Biochemist: The target is the chemotaxis protein CheX from Verrucomicrobiae: MIDDLEELVKAAVGEVFSTMLAQQIEPEPPNSPVVNGDATIAGSVGFIGNLTGIVYLYLPQGFAVRLTEKLLGISPQSVESEELVNDSVGELTNMVVGHLKSRLSDRGRSCVMTIPSIVRGTNFCIEPVSSTIRRLLTFRSHEHQVVVEILMRPDTSS

The starting binder is a nanobody: QVQLQESGGGLVQPGGSLRLSCAASGRKYKFLISGWFRQAPGKGREFVASIRSIGGSTDYTDSVKGRFTISRDNAKNTMYLQMNNLKPEDTATYYCARSLFTSGFYGGNKNTHWGQGTQVTVSS

Here is the predicted structure of the unmutated complex.
């Protein structure tokens, strides 16, 4: 497995939020609780190859609207549709996974990315269904919690 | 509503050069990727070149590498395609495209905006 995967994720999130969004964000301490109950949007992007898995990027829905405005350079309250927010969250997820993919490739772990998909809801969990490795990191941007979850197949033992 | 207007097409001899321009107007967005596609008679539309808004990285289809250069002028909200050493195979209608998002840039996506096209004809 990748020993510094969590550091790669922290770097990817920090870079995307800084360069694309000009948005402050910091990792939270390990094992910080995930806050339930808020309306949430999650983008997902898979990766297939030397490492195979899926990344989920969770955002509060209201925060996702604000990030959409920043990503597209448009005025506050000018986001007209959930589709635009969905596409923006998908793009942000792509950027995070793309940064991760690039750094994994530097370590000899090549993979290809899948197309993004979007989940919306409240009070939901995404859980593995078999012997799947799970990494979960939380971040804080002012009052908003951002969560990155990675589900991966174990390395081949044979 | 975003409107894209191409200009700079025309008739040129093999080995010649043209510069295509694409000016955007209407609602102002940060387009995350912009590019050029072309369509020759009887063929499907094909990718030619792209430029990303952040970092400015470019990509080209193999048949134009070394001959075509994509660039942009953000102050004029205009994108360019410099086409050098033109060949008869480059004859096509050239379309500029801009997308809010990099995913789905090749069309079929509601976030890609297309110009009306400008004709480039390379003939002796």
């Amino acid at each position: 497995m990748i020993d510094d995967l969590e550091e790669l994720v922290k770097a990817a999130v920090g870079e995307v939020f800084s360069t694309m969004l000009a948005q402050q964000i910091e990792p939270e301490p390990p094992n910080s609780p995930v806050v339930n109950g808020d309306a949430t949007i999650a983008g997902s992007v898979g990766f297939i190859g030397n490492l195979t898995g899926i990344v989920y990027l969770y955002l509060p829905q209201g925060f996702a609207v604000r990030l959409t405005e920043k990503l597209l350079g448009i005025s506050p309250q000018s986001v007209e549709s959930e589709e635009l927010v969905n596409d923006s969250v998908g793009e942000l997820t792509n950027m995070v996974v793309g940064h991760l993919k690039s750094r994994l490739s530097d370590r000899g772990r090549s993979c290809v990315m899948t197309i993004p998909s979007i989940v919306r809801g409240t009070n939901f969990c995404i859980e593995p269904v078999s012997s799947t490795i799970r990494r979960l990191l939380t971040f804080r941007s002012h009052e908003h919690q951002v969560v990155v979850e990675i589900l991966m197949r174990p390395d081949t033992s044979s | 509503q975003v409107q894209l207007q191409e200009s700079g097409g025309g008739l040129v001899q093999p080995g010649g050069s043209l510069r295509l321009s694409c000016a955007a107007s209407g609602r102002k967005y940060k387009f995350l990727i912009s590019g050029w596609f072309r369509q020759a008679p009887g063929k499907g539309r094909e990718f030619v070149a792209s430029i990303r808004s952040i970092g400015g990285s470019t990509d080209y289809t193999d048949s134009v590498k070394g001959r075509f250069t994509i660039s942009r002028d953000n102050a004029k909200n205009t994108m360019y395609l410099q086409m050098n050493n033109l060949k008869p195979e480059d004859t096509a209608t050239y379309y500029c495209a801009r997308s809010l998002f990099t995913s789905g840039f090749y069309g079929g996506n509601k976030n890609t905006h297309w110009g009306q096209g400008t004709q480039v004809t390379v003939s002796s």

Structural biologist: All structures and outcomes here come from predictions of the interface, and none from measurement.

Biochemist: Numbering sequentially along each chain, the first step changes the binder by Tyr29→Pro/Phe101→Leu. What happens?

Structural biologist: Tyr29, in CDR1, rests against the target's Ile74, while Phe101, in CDR3, sits among its helical residues Leu72, Leu84, Asp87, Ser88 and Glu91. The pair is predicted to impair binding, and the variant has no reliable placement. Losing either aromatic ring could be responsible, as could proline's constraint on the loop.

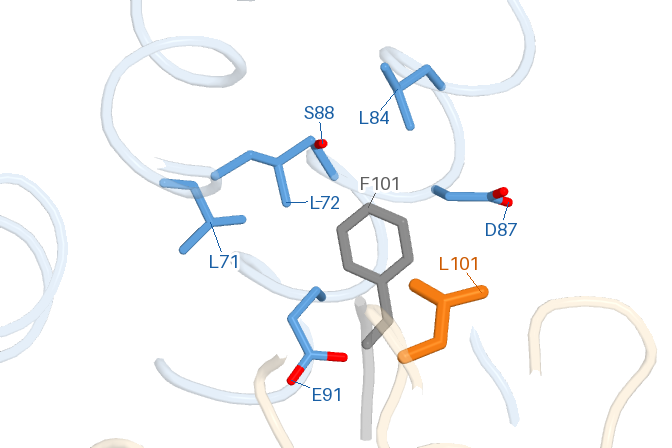
Phe101→Leu is overlaid on the template's pose, with the old side chain gray, the new one orange, and target residues including Leu72, Leu84 and Glu91 blue. Only one of the repeated predictions is pictured each time, with dashes for its possible hydrogen bonds; some don't hold up in repeat predictions, and the text doesn't count them.

Biochemist: What about Phe101→Tyr/Lys110→Asn?

Structural biologist: Along with that same phenylalanine, this replaces a CDR3 lysine that touches the target's Glu83 and forms a salt bridge with its Asp87. Computed binding goes down. No dependable pose emerges, but removing a positive charge beside two acids may hurt, and so may the added hydroxyl.

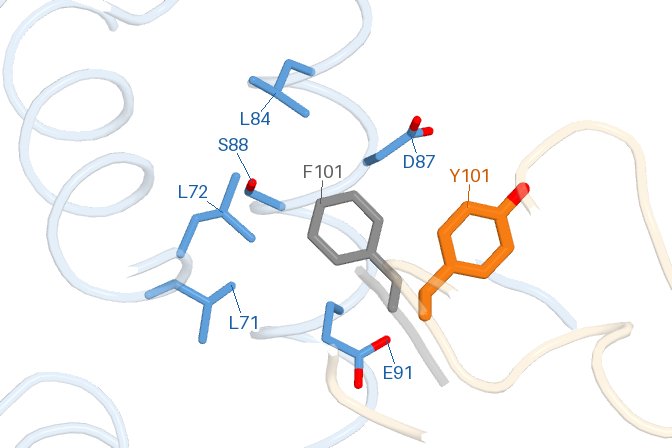
Phe101→Tyr is laid onto the template's pose beside target residues Leu72, Leu84 and Asp87.

Biochemist: And Phe101→Lys/Asn111→Pro?

Structural biologist: Phe101 contacts the target's leucines, and Asn111, also in CDR3, hydrogen-bonds to its Asp87. This step is disfavored by the calculation, which leaves the new contacts unresolved. Lysine probably suits the leucines poorly, and proline lacks asparagine's hydrogen-bonding side chain.

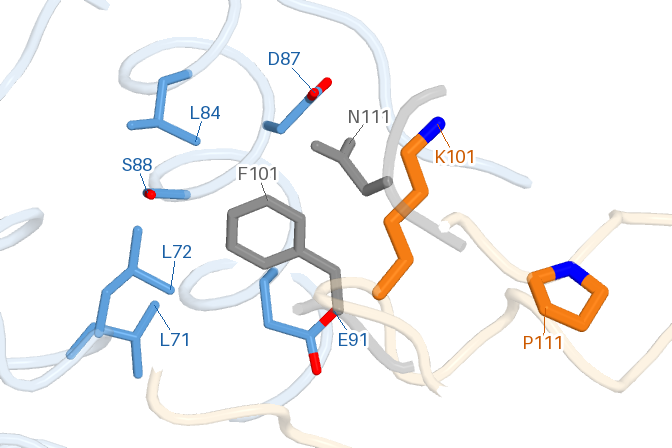
Phe101→Lys/Asn111→Pro is superimposed on the template's pose near target residues Leu72, Leu84 and Asp87.

Biochemist: How does Leu32→Ile fare?

Structural biologist: Leu32, in CDR1, lies against the target's Leu71 and Glu91. The variant is expected to be a weaker binder, so the starting design remains the template. Its position on CheX is uncertain, but since both side chains are hydrophobic and equal in size, the place where they branch seems to matter.

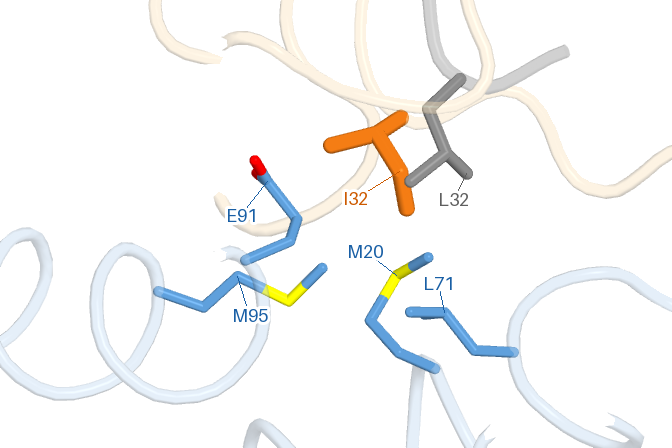
Leu32→Ile is shown with target residues Met20, Leu71, Glu91 and Met95.

Biochemist: What does Lys30→His/Phe101→Tyr do?

Structural biologist: Lys30, in CDR1, hydrogen-bonds to the backbone of the target's Lys70, touches its Leu72 and Gly73, and shares a backbone-to-backbone hydrogen bond with Leu72, which the binder's Phe101 also contacts. The variant is predicted to bind more weakly and cannot be placed with confidence. Tyrosine at 101 is again a suspect, though histidine could contribute.

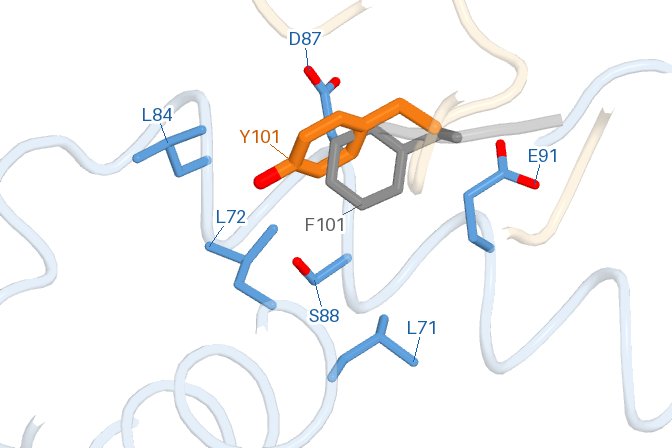
Phe101→Tyr appears among target residues Leu72, Leu84, Ser88 and Glu91.

Biochemist: What comes of Ser103→Ile?

Structural biologist: Ser103, in CDR3, only grazes the target's Glu91, Asn94 and Pro116. Computed binding goes up, and this becomes the template. Isoleucine settles against those residues, and its backbone hydrogen-bonds to Glu91. The larger nonpolar side chain probably fills space that serine leaves open, apparently outweighing the loss of a salt bridge between the binder's Arg27 and the target's Glu80.

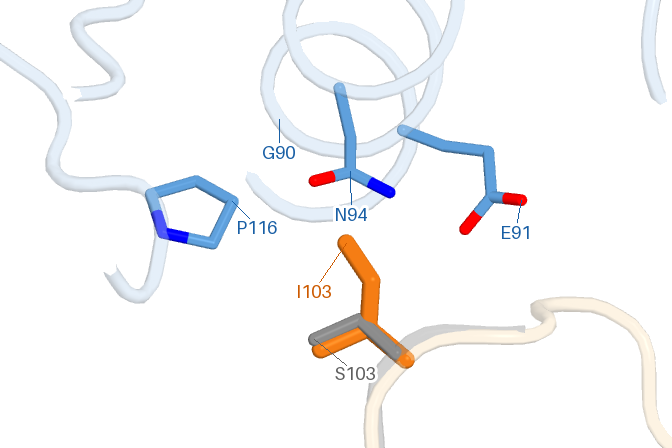
Ser103→Ile is shown beside target residues Gly90, Glu91, Asn94 and Pro116.

Biochemist: On that template, what about Lys28→Tyr/Phe101→Tyr?

Structural biologist: Lys28, in CDR1, just brushes the target's Gly73, while Phe101 lies against the target's helices. The combination is strongly disfavored by the calculation, with no trustworthy pose. Tyrosine at 101 has now fared badly with different partners, suggesting that the site tolerates its hydroxyl poorly, although none of these steps isolates it.

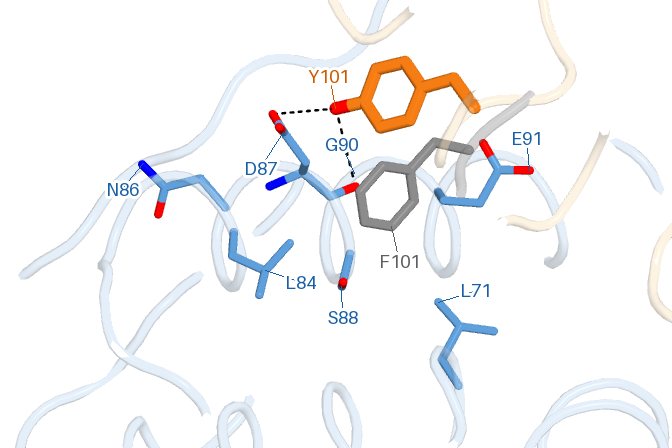
Phe101→Tyr is drawn with target residues including Leu84, Asp87, Ser88 and Glu91.

Biochemist: And Phe101→Ser alone?

Structural biologist: This removes the ring lying between the target's Leu72, Leu84 and their neighbors, and is predicted to impair binding severely. The new contacts cannot be defined, but the loss belongs to this position. Serine is presumably too small and polar to cover that surface.

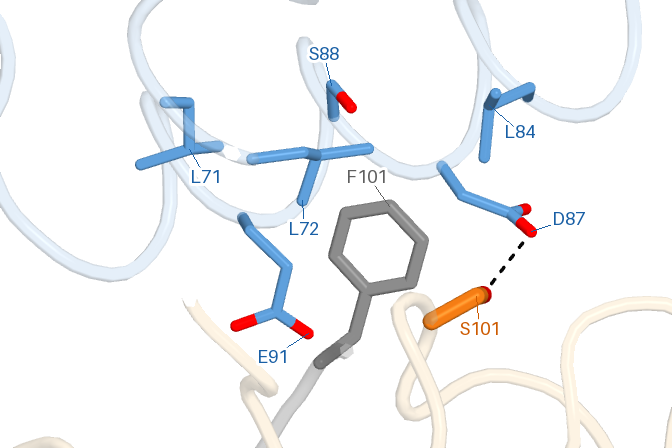
Phe101→Ser is seen against target residues Leu71, Leu72, Leu84 and Glu91.

Biochemist: What happens with Lys30→Asn?

Structural biologist: In this template, Lys30 touches the target's Leu71, Leu72 and Gly73 and hydrogen-bonds to the backbones of its Lys70 and Leu72. The change is predicted to improve binding and is carried forward. Asparagine keeps the backbone bond and packing with Leu72 while giving up the rest. Those contacts do not explain the gain; perhaps a shorter side chain costs less to hold still.

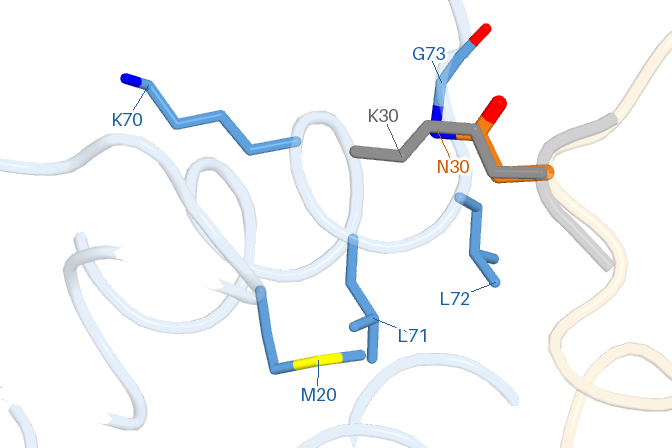
Lys30→Asn is shown alongside target residues Lys70, Leu71, Leu72 and Gly73.

Biochemist: How about Gly104→Ile?

Structural biologist: Gly104, in CDR3, has no consistent contact with CheX. Computed binding goes down sharply. Isoleucine only skims the target's Asp87, so it gains little and may disturb a loop shape that depends on glycine's flexibility or small size.

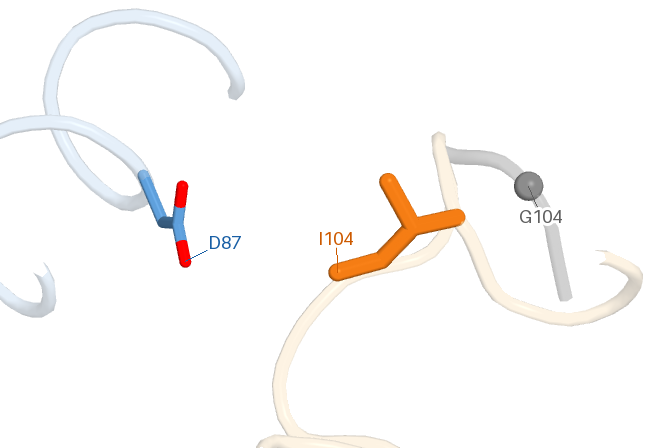
Gly104→Ile is drawn near the target's Asp87.

Biochemist: What is the result of Arg27→Lys/Leu32→Phe?

Structural biologist: Arg27, in CDR1, now scarcely reaches the target's Ser78 and Glu80, whereas Leu32 presses against its Leu71 and Glu91. This variant is expected to be a much weaker binder, and no convincing arrangement is found. A bulky ring at 32 may fit badly, consistent with the sensitivity to isoleucine there, but the two changes cannot be separated.

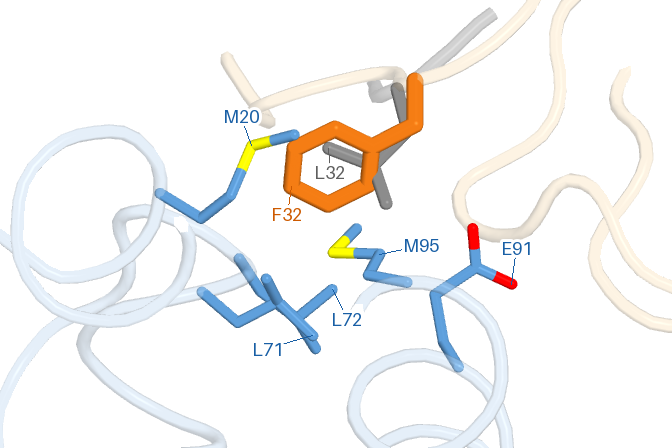
Leu32→Phe appears with target residues Met20, Leu71, Glu91 and Met95.

Biochemist: And Asn111→Phe?

Structural biologist: Asn111 supplies a hydrogen bond to the target's Asp87. With phenylalanine, the design is predicted to bind far more weakly. The pose is uncertain, but the likely cost is trading a compact polar partner for a large ring that cannot hydrogen-bond to the carboxylate.

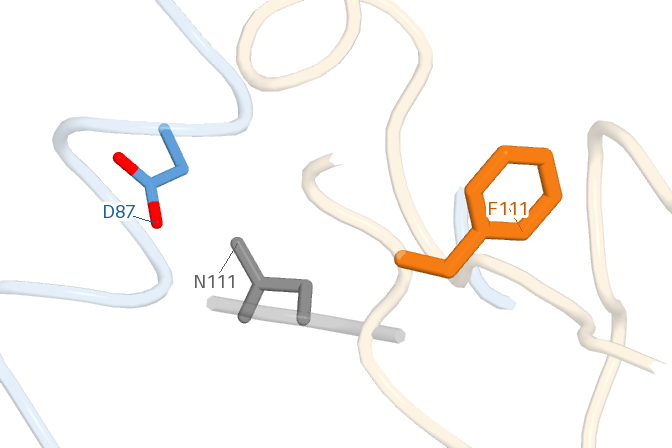
Asn111→Phe is overlaid on the template's pose next to the target's Asp87.

Biochemist: Where does Tyr29→Asp/Leu100→Met lead?

Structural biologist: Tyr29 leans on the target's Ile74, and Leu100, in CDR3, on its Leu72. The calculation heavily disfavors the pair and gives no clear placement. Charged aspartate seems a poor match for isoleucine, and flexible methionine may pack less well than leucine; either could account for the result.

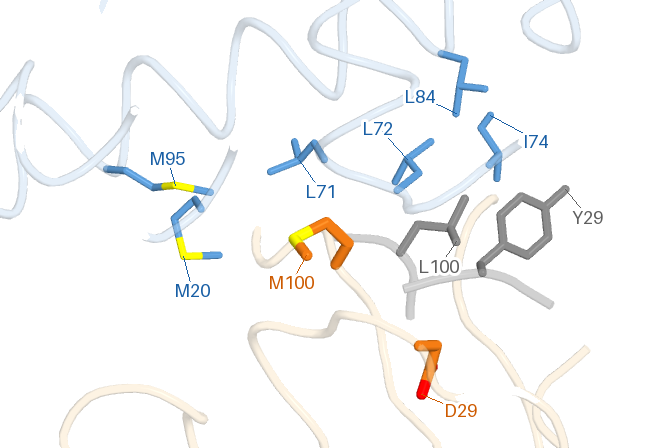
Tyr29→Asp/Leu100→Met is shown with target residues including Leu71, Leu72 and Ile74.

Biochemist: What about Asn30→Tyr?

Structural biologist: Asn30 holds the target's Leu72 through packing and a backbone hydrogen bond. The change is predicted to impair binding greatly, so asparagine stays. Without a reliable pose, I can only infer that a broad, rigid ring fits here less easily than asparagine or flexible lysine.

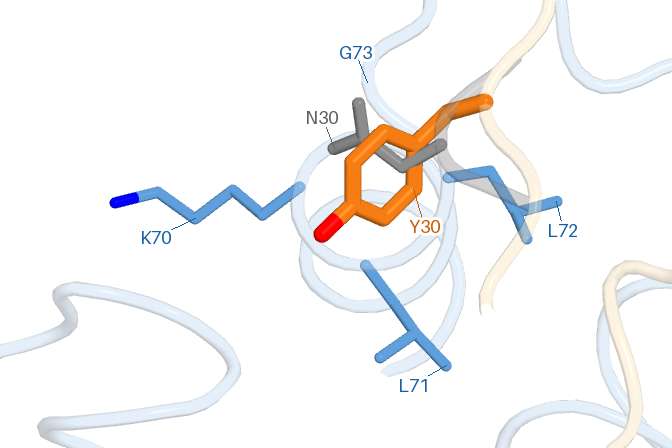
Asn30→Tyr is laid onto the template's pose by target residues Lys70, Leu71, Leu72 and Gly73.

Biochemist: How does Tyr29→Phe compare with the template?

Structural biologist: Tyr29 contacts Ile74 in a loop of the target. With the hydroxyl removed, computed binding goes down. Phenylalanine still rests on Ile74, so the contacts leave the preference for tyrosine unexplained.

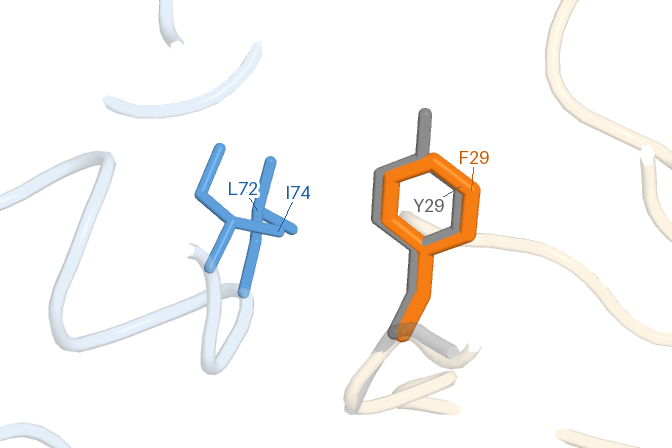
Tyr29→Phe is seen beside target residues Leu72 and Ile74.

Biochemist: And Ile54→Tyr/Lys110→Arg?

Structural biologist: Ile54, in CDR2, touches the target's Met20, and Lys110 forms a salt bridge with its Asp87. The variant is predicted to bind more tightly, and both changes are kept. Tyrosine covers the target's Thr19 as well as Met20, while arginine lies against its Glu83 and forms salt bridges with both Glu83 and Asp87. The larger ring and the broad guanidinium group could each help, but neither can be credited alone.

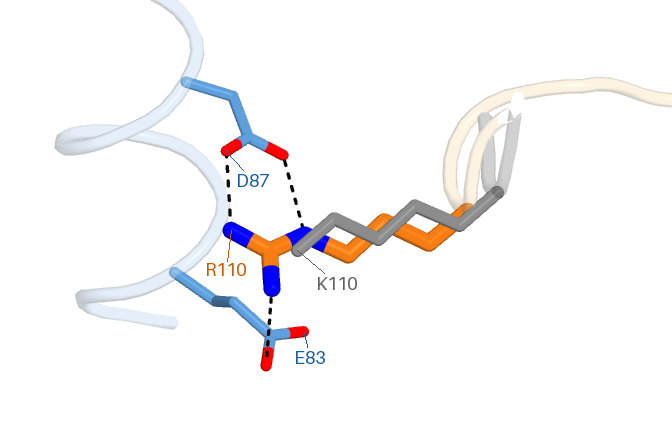
Lys110→Arg is shown with target residues Glu83 and Asp87.

Biochemist: Which design comes out best overall?

Structural biologist: The one carrying Lys30→Asn/Ile54→Tyr/Ser103→Ile/Lys110→Arg: QVQLQESGGGLVQPGGSLRLSCAASGRKYNFLISGWFRQAPGKGREFVASIRSYGGSTDYTDSVKGRFTISRDNAKNTMYLQMNNLKPEDTATYYCARSLFTIGFYGGNRNTHWGQGTQVTVSS

It is expected to be a much stronger binder than the starting design, though confidence in its modelled interface is only moderate.

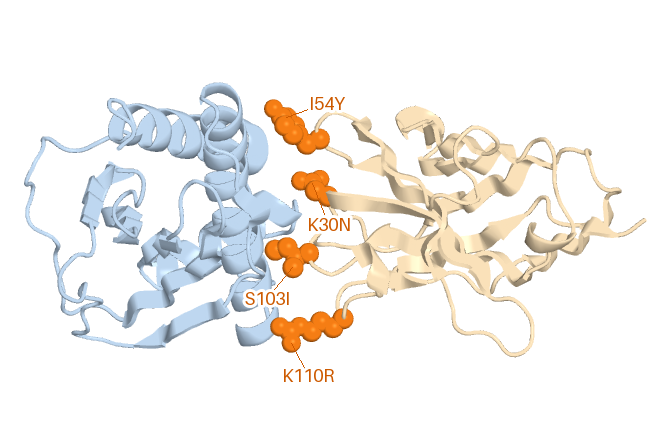
The whole final complex has the target in pale blue, the binder in pale orange, and the side chains that differ from the start as orange spheres.

Biochemist: So what does this target want from a binder?

Structural biologist: The predictions favor well-fitted hydrophobic side chains around the target's Leu71, Leu72 and Leu84, supplied by the binder's Phe101, Leu32 and Leu100. Nearby, they favor tyrosine at 29 against the target's Ile74, and a compact asparagine at 30, which in the final model hydrogen-bonds to the target's backbone at Leu71 and Leu72. Nonpolar Ile103 extends the binder's packing to the target's Asn94 and Pro116.

The target's acids are met by polar or positive partners: its Glu91 by the binder's Thr102 and the backbone of Ile103, its Asp87 by Asn111 and Arg110, and its Glu83 by that same arginine. Arg110 is favored jointly with an aromatic Tyr54, which covers the target's Thr19 and Met20.

The clearest things to avoid in the binder, according to the predictions for single changes, are shrinking Phe101 to serine, shifting the branch of Leu32, removing the hydroxyl of Tyr29, and putting tyrosine at 30, isoleucine at 104 or phenylalanine at 111.